A nanobody against an aspartate-rich site on a Dokdonella repeat protein

An aspartate at the end of a strand marks this site, opening a short stretch of chain crowded with negative charge. Neighbouring strands contribute further aspartates and a leucine. The target is a putative repeat protein of the TIGR01451 family from Dokdonella, possibly a single domain of it, and the binder is a nanobody of 114 residues. All structures are computed, and every gain or loss in binding is a computational judgement, not a measurement.

Target sequence: MERIDRFRRGATGALLLASLVAARLAAAGTPAALTITIDDARDFARLGGFLDYTVTLANAGGVDATGVVLANAFPPQLDPAYTTWVCLPSGVGATCTESGSGPLEDANLSIPVGNSLTWLVHAPVRVDATGESVDNAVSATWNSTTVNALDSDALVIFREGFDTPYGDGS

Starting nanobody: QVQLVESGGGLVQAEGSLRLSCLVSGDISVYASMGWYRQAPGKQREFVARIKQSGRIGYADSVRGRFTISKDNSKKTLYLQMGSLQPEDTAVYYCRLKGFSSYWGQGTQVTVSS

Predicted starting complex, target first:
Amino acid sequence: MERIDRFRRGATGALLLASLVAARLAAAGTPAALTITIDDARDFARLGGFLDYTVTLANAGGVDATGVVLANAFPPQLDPAYTTWVCLPSGVGATCTESGSGPLEDANLSIPVGNSLTWLVHAPVRVDATGESVDNAVSATWNSTTVNALDSDALVIFREGFDTPYGDGS
Amino acid sequence: QVQLVESGGGLVQAEGSLRLSCLVSGDISVYASMGWYRQAPGKQREFVARIKQSGRIGYADSVRGRFTISKDNSKKTLYLQMGSLQPEDTAVYYCRLKGFSSYWGQGTQVTVSS
Repeated sequence: MERIDRFRRGATGALLLASLVAARLAAAGTPAALTITIDDARDFARLGGFLDYTVTLANAGGVDATGVVLANAFPPQLDPAYTTWVCLPSGVGATCTESGSGPLEDANLSIPVGNSLTWLVHAPVRVDATGESVDNAVSATWNSTTVNALDSDALVIFREGFDTPYGDGS
Repeated sequence: QVQLVESGGGLVQAEGSLRLSCLVSGDISVYASMGWYRQAPGKQREFVARIKQSGRIGYADSVRGRFTISKDNSKKTLYLQMGSLQPEDTAVYYCRLKGFSSYWGQGTQVTVSS
């Protein structure tokens, strides 16, 4: 925190220099640009296993974002009773609920310019899951504008005569 | 409905190279993943390579180090650069887009002669 605060205050001098030379060219008119990503570093979801998602919501825009709502279309293949998550703000002024259980969701998020929120989500895969894939969609809404991200892992079940899916580089 | 048009297949000698392309009629950045699959005669369709929305890339063990997947969002095109081709790589190659549903191309034949 203190190093981030000092860096941001130190960047005030760089910001002033950029303002004098290039601020009107680089930052002027940049709309609110929230970006959201989701990934679990896997390609398959195994029955009775788990998925560990990293969800990142970043503000690359020109204005601080407040009142942001995070929503998750929680996949039916995941077990909400044993799902947990934590939120890691990137610095001072970025705020979220520190932790929770069940499907990922939060509201009244604050993400100052250049900051981000990261959720680490641990989600067990139900032993009775069905379907071809686990499709996990997250969205963040700010000022009636919504950004979305989607991750998909193939649901792995053993099939007679099928080559093992373990060889697909997941 | 999104449409996928594959090209670049053909006949090539062992150790040769081919580049497959998959032109998509819409925005490709919205899909969870984009990838290539193949099906040899008498076999089930198998995974070859994939790039996820996050940018993370995965390969089947049989092609790692020889094939390279890439995409160009502005051109709405997915690519597969295939090098060091062997007769075992002979198959129909399919482009796939995965959102909540899967969308498949028509397939393009790759034949590697010994």

Numbering runs sequentially along each chain, without an antibody scheme. That first aspartate is the target's Asp39, and the nanobody's CDR2 loop meets it and the residues around it through Arg50, Lys52, Ser54 and Arg56. Nearby, Gln53 of CDR2, Ala32 of CDR1, and Lys98 and Phe100 of CDR3 lie against the target strands bearing Asp135 and Leu150. All substitutions are in the nanobody, and each mutant is compared with the parent sequence, meaning the best design up to that point.

The Arg56Tyr + Ser102Asp mutant is less likely to bind, by the model. In CDR2, Arg56 forms salt bridges with the target's Asp39 and Asp43 and a hydrogen bond to the backbone of its Arg42, whereas tyrosine only rests against Ala41, Arg42 and Asp43. In CDR3, Asp102 replaces a serine that has no lasting contact and brings a negative charge close to the target's Glu132. The pose moves, and binder Gln53 and Lys98 lose hydrogen bonds. Either substitution could be responsible.

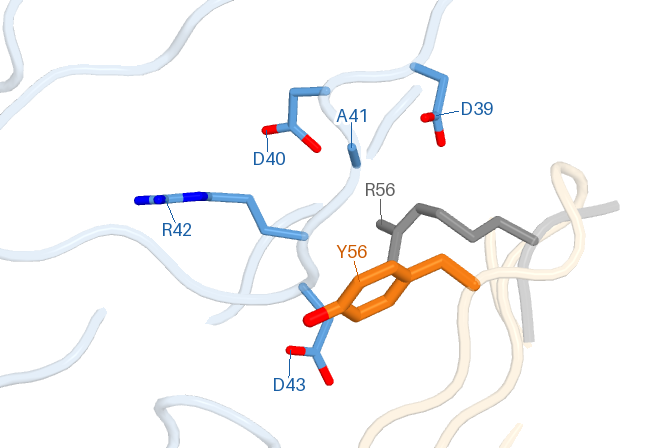
Arg56Tyr beside target Asp39, Arg42 and Asp43, with the old side chain in gray, the new one in orange and target residues in blue. Only one of the repeated predictions is pictured each time, with dashes for its possible hydrogen bonds; the description keeps to bonds found in a majority of the models.

With Ser54Asp, the model finds binding far less likely. Ser54 of CDR2 sits against the target's Asp39 and hydrogen bonds to it. The mutant has no reliable pose, but a larger, negatively charged side chain would plausibly crowd and repel that aspartate.

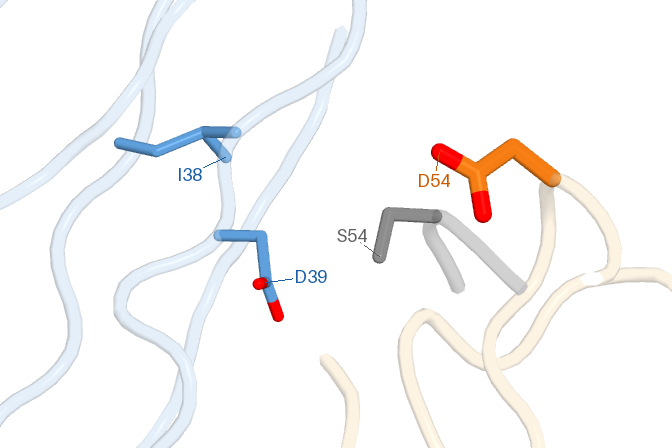
Ser54Asp beside target Ile38 and Asp39.

Ser54His + Tyr59Phe lowers the predicted likelihood of binding. Histidine lies against the target's Thr37 and Asp39 in an altered pose, without the serine's hydrogen bond. Position 59, also in CDR2, makes no sustained contact with either side chain, so suspicion falls mainly on the histidine.

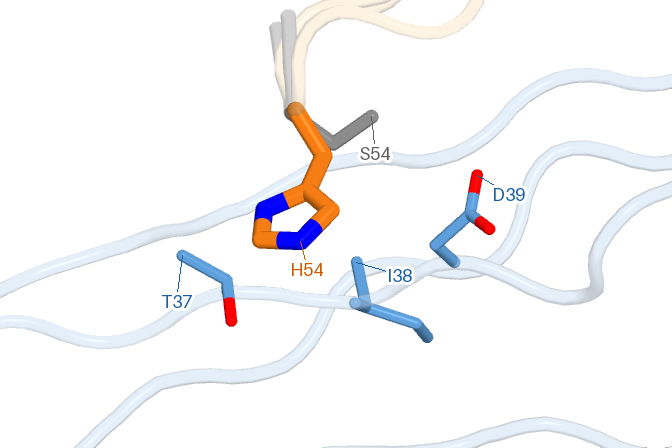
Ser54His beside target Thr37, Ile38 and Asp39.

The model rates Ala32Asp + Lys52Arg much less likely to bind, and cannot place it with confidence. Ala32 fits against the target's Leu150, Asp151 and Ser152, where an aspartate would add bulk and like charge. Lys52 forms salt bridges with Asp40, Asp151 and Asp153 and hydrogen bonds to the backbone of Arg42 and Ser152. Arginine keeps the charge but may not fit this arrangement; the two effects cannot be separated.

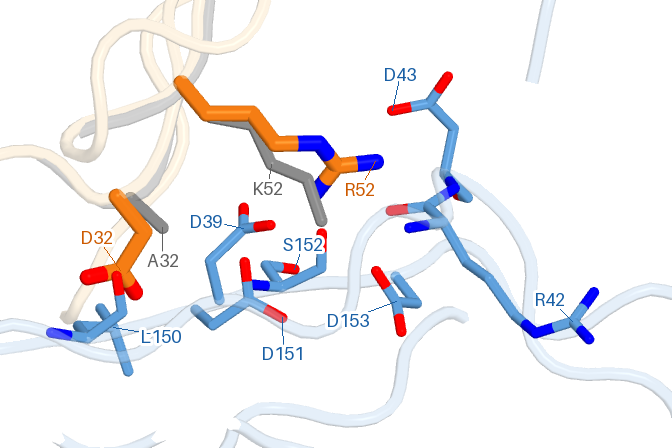
Ala32Asp + Lys52Arg laid onto the parent pose, near target Asp39, Arg42, Asp43 and Leu150 to Asp153.

Binding is also far less likely, by the model, for Ala32Ser + Arg56Phe. Serine adds a hydroxyl where alanine fits closely against the target's Leu150 strand, and phenylalanine offers Asp39 and Asp43 no polar partner. No dependable pose emerges to show which matters more.

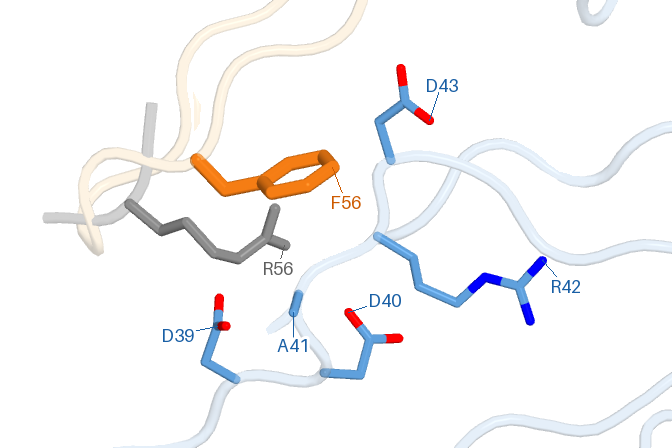
Arg56Phe beside target residues Asp39 to Asp43.

Lys52Asn sharply reduces the modelled chance of binding. No convincing complex is obtained. Asparagine is short and neutral, and presumably can neither reach nor offset the target aspartates that surround the lysine's amino group.

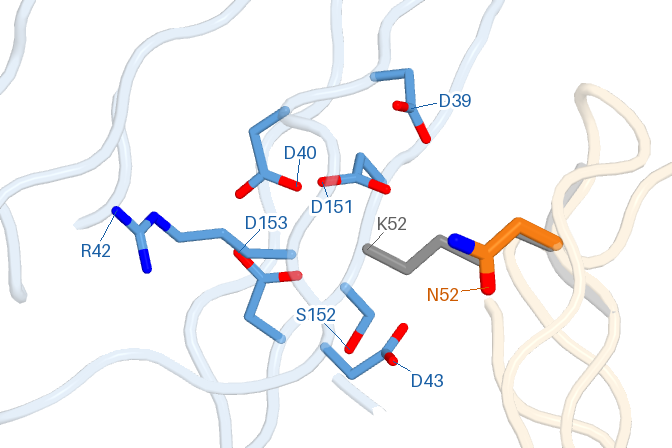
Lys52Asn laid onto the parent pose, among target Asp39, Asp40, Asp43, Asp151 and Asp153.

Phe100Tyr makes the nanobody more likely to bind, by the model. Both rings lie against the target's Asp135 and Leu150 from CDR3, although the pose adjusts. A hydroxyl may suit this partly polar surface, but no new hydrogen bond appears and the contacts do not explain the gain. This mutant becomes the parent sequence.

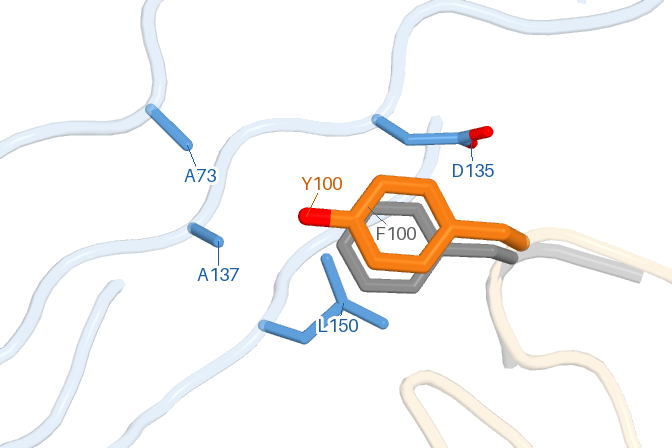
Phe100Tyr beside target Ala73, Asp135, Ala137 and Leu150.

For Val30Ile + Arg56Ser, the predicted likelihood of binding rises. In CDR1, Val30 grazes the target's Leu150, while isoleucine holds no steady contact. Ser56 gives up the arginine's salt bridges and only brushes Asp39. As the pose moves, binder Lys52 gains a salt bridge to Asp39 and loses its bonds to Asp153 and the Ser152 backbone, and Lys98 gains a hydrogen bond to Ser152. Arg56 is thus dispensable in this setting. A small residue may allow a rearrangement that aromatic rings do not, though no substitution at position 56 is tested alone. Both changes enter the parent sequence.

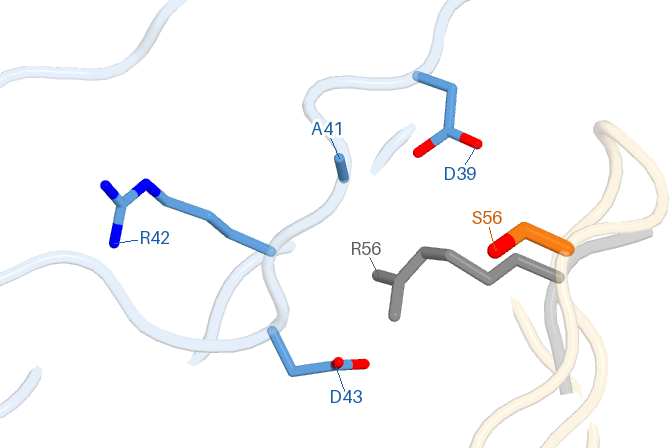
Arg56Ser beside target Asp39, Ala41, Arg42 and Asp43.

The Arg50Tyr + Tyr100Trp mutant is much less likely to bind in the model. Tyr50 contacts the target's Arg42 and Asp43 but cannot reproduce the arginine's salt bridge to Asp43. Trp100 stays on Asp135 and Leu150 and extends to Ala137. In the displaced pose, binder Gln53 loses its hold on Ala149 and the Leu150 backbone, and Lys98 its hydrogen bond to Ser133. The lost charge, the larger ring or both may be to blame.

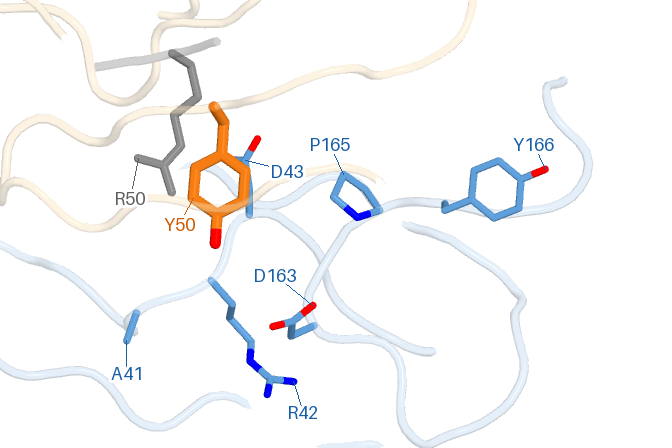
Arg50Tyr near target Ala41, Arg42, Asp43 and Tyr166.

Ser54Lys leaves binding far less likely, according to the model. A positive charge might seem a good replacement for the serine hydroxyl beside the target's Asp39, yet no trustworthy pose results. Since aspartate also fares badly here, size probably matters more than the sign of the charge.

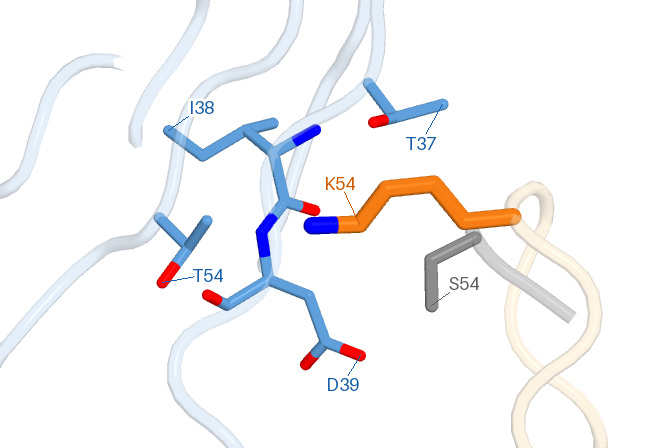
Ser54Lys laid onto the parent pose, beside target Thr37, Ile38 and Asp39.

A large fall in the predicted chance of binding follows Lys52Asn + Tyr59Trp. In the parent sequence, Lys52 now pairs with the target's Asp39, Asp40 and Asp151, while Tyr59 just brushes its Tyr166. The mutant cannot be placed reliably. Given the earlier result for Lys52Asn alone, losing the lysine is probably explanation enough.

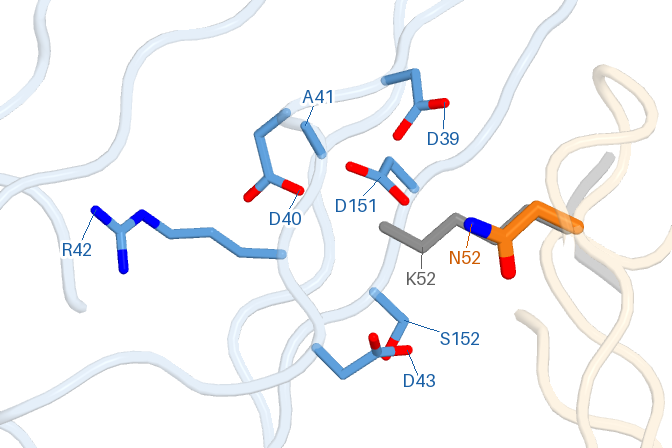
Lys52Asn laid onto the parent pose, among target Asp39, Asp40, Arg42 and Asp151.

By the model, Ser29Pro + Tyr31Leu is more likely to bind. Neither original CDR1 residue has a persistent contact, Pro29 makes none, and Leu31 only skims the target's Leu150. The pose changes, however: binder Ile30 settles onto Leu150, and Gln53 comes to rest on Thr37, moving its hydrogen bond from the backbone of Leu150 to that of Ile36. The benefit may be indirect, perhaps through a stiffer or reshaped loop. Both substitutions are carried into the parent sequence.

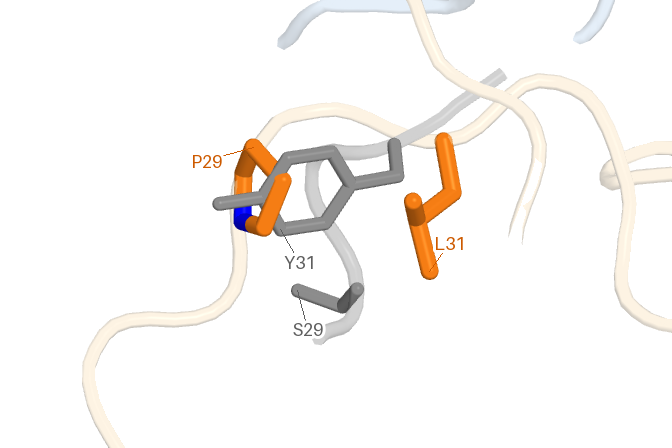
Ser29Pro + Tyr31Leu, with no target residue close enough to be drawn.

With Leu31Val + Ser54Leu, the modelled likelihood of binding drops steeply. Val31 skims the target's Leu150 much as leucine does. Leu54 lies against Thr37 and Asp39 but cannot supply the serine's hydrogen bond. The pose shifts, binder Lys52 trades Asp39 for Asp153, and Gln53 loses Ile36 and Thr37. Although two residues change, the result again suggests little room for bulk at position 54.

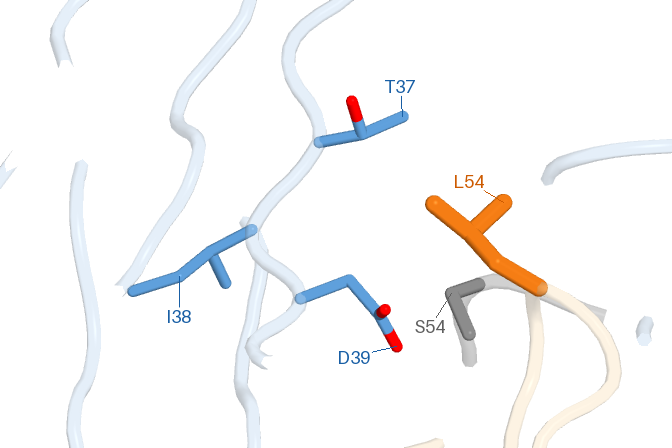
Ser54Leu beside target Thr37, Ile38 and Asp39.

Gly99Leu + Ser102Phe is judged far less likely to bind by the model. In CDR3, Gly99 lightly touches the target's Asp135 and Leu150, and Ser102 has no regular partner. Replacing the glycine could crowd the interface or distort the loop between Lys98 and Tyr100, but without a credible pose the cause remains uncertain.

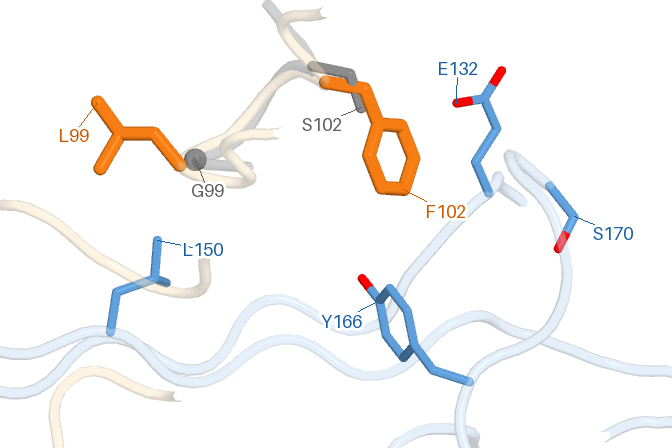
Gly99Leu + Ser102Phe near target Glu132, Leu150 and Tyr166.

Lys98Arg gives a nanobody that the model considers less likely to bind. From CDR3, the lysine forms a salt bridge with the target's Asp135, hydrogen bonds to Ser133 and Ser152, and lies against Ser152. Arginine, in a shifted pose, retains only the hydrogen bond to Ser152. Its broader, flat end group apparently fits less well despite the same charge.

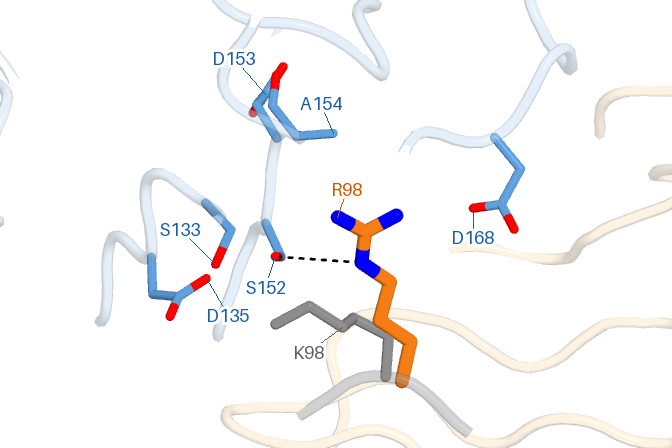
Lys98Arg beside target Ser133, Asp135 and Ser152.

The best design therefore carries Ser29Pro + Val30Ile + Tyr31Leu + Arg56Ser + Phe100Tyr. By the model it is far more likely to bind than the starting nanobody, and its interface is predicted with confidence.

Final nanobody: QVQLVESGGGLVQAEGSLRLSCLVSGDIPILASMGWYRQAPGKQREFVARIKQSGSIGYADSVRGRFTISKDNSKKTLYLQMGSLQPEDTAVYYCRLKGYSSYWGQGTQVTVSS

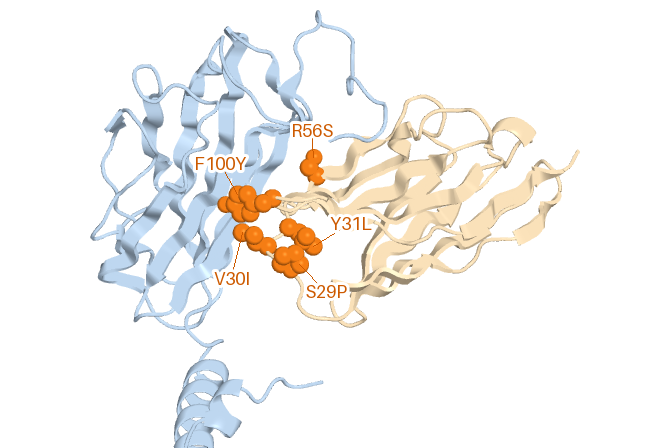
The final complex, with the target in pale blue, the nanobody in pale orange and side chains that differ from the start as orange spheres.

Against this target, the predictions favor well-placed positive charges over positive charge in general. Binder position 52 calls for lysine among the target's Asp39, Asp40 and Asp151, and position 98 for lysine between Ser133, Asp135 and Ser152. Arg50 supplies the partner for Asp43, whereas position 56 can be a small, neutral residue. Position 54 is best left as serine, hydrogen bonded to Asp39, with Gln53 beside it reaching Ile36, Thr37 and Ala149. Around the target's Leu150, the preferred binder has tyrosine at 100, a small alanine at 32 and isoleucine at 30, which also touches Asn148, in a loop containing Pro29 and Leu31.

The predictions argue most clearly against enlarging residue 54, removing the charge at 52 or exchanging Lys98 for arginine. On the weaker evidence of paired substitutions, they also discourage aromatic rings at 50 and 56, polar replacements for Ala32, bulk at 99, tryptophan at 100, and new negative charges facing this acidic surface.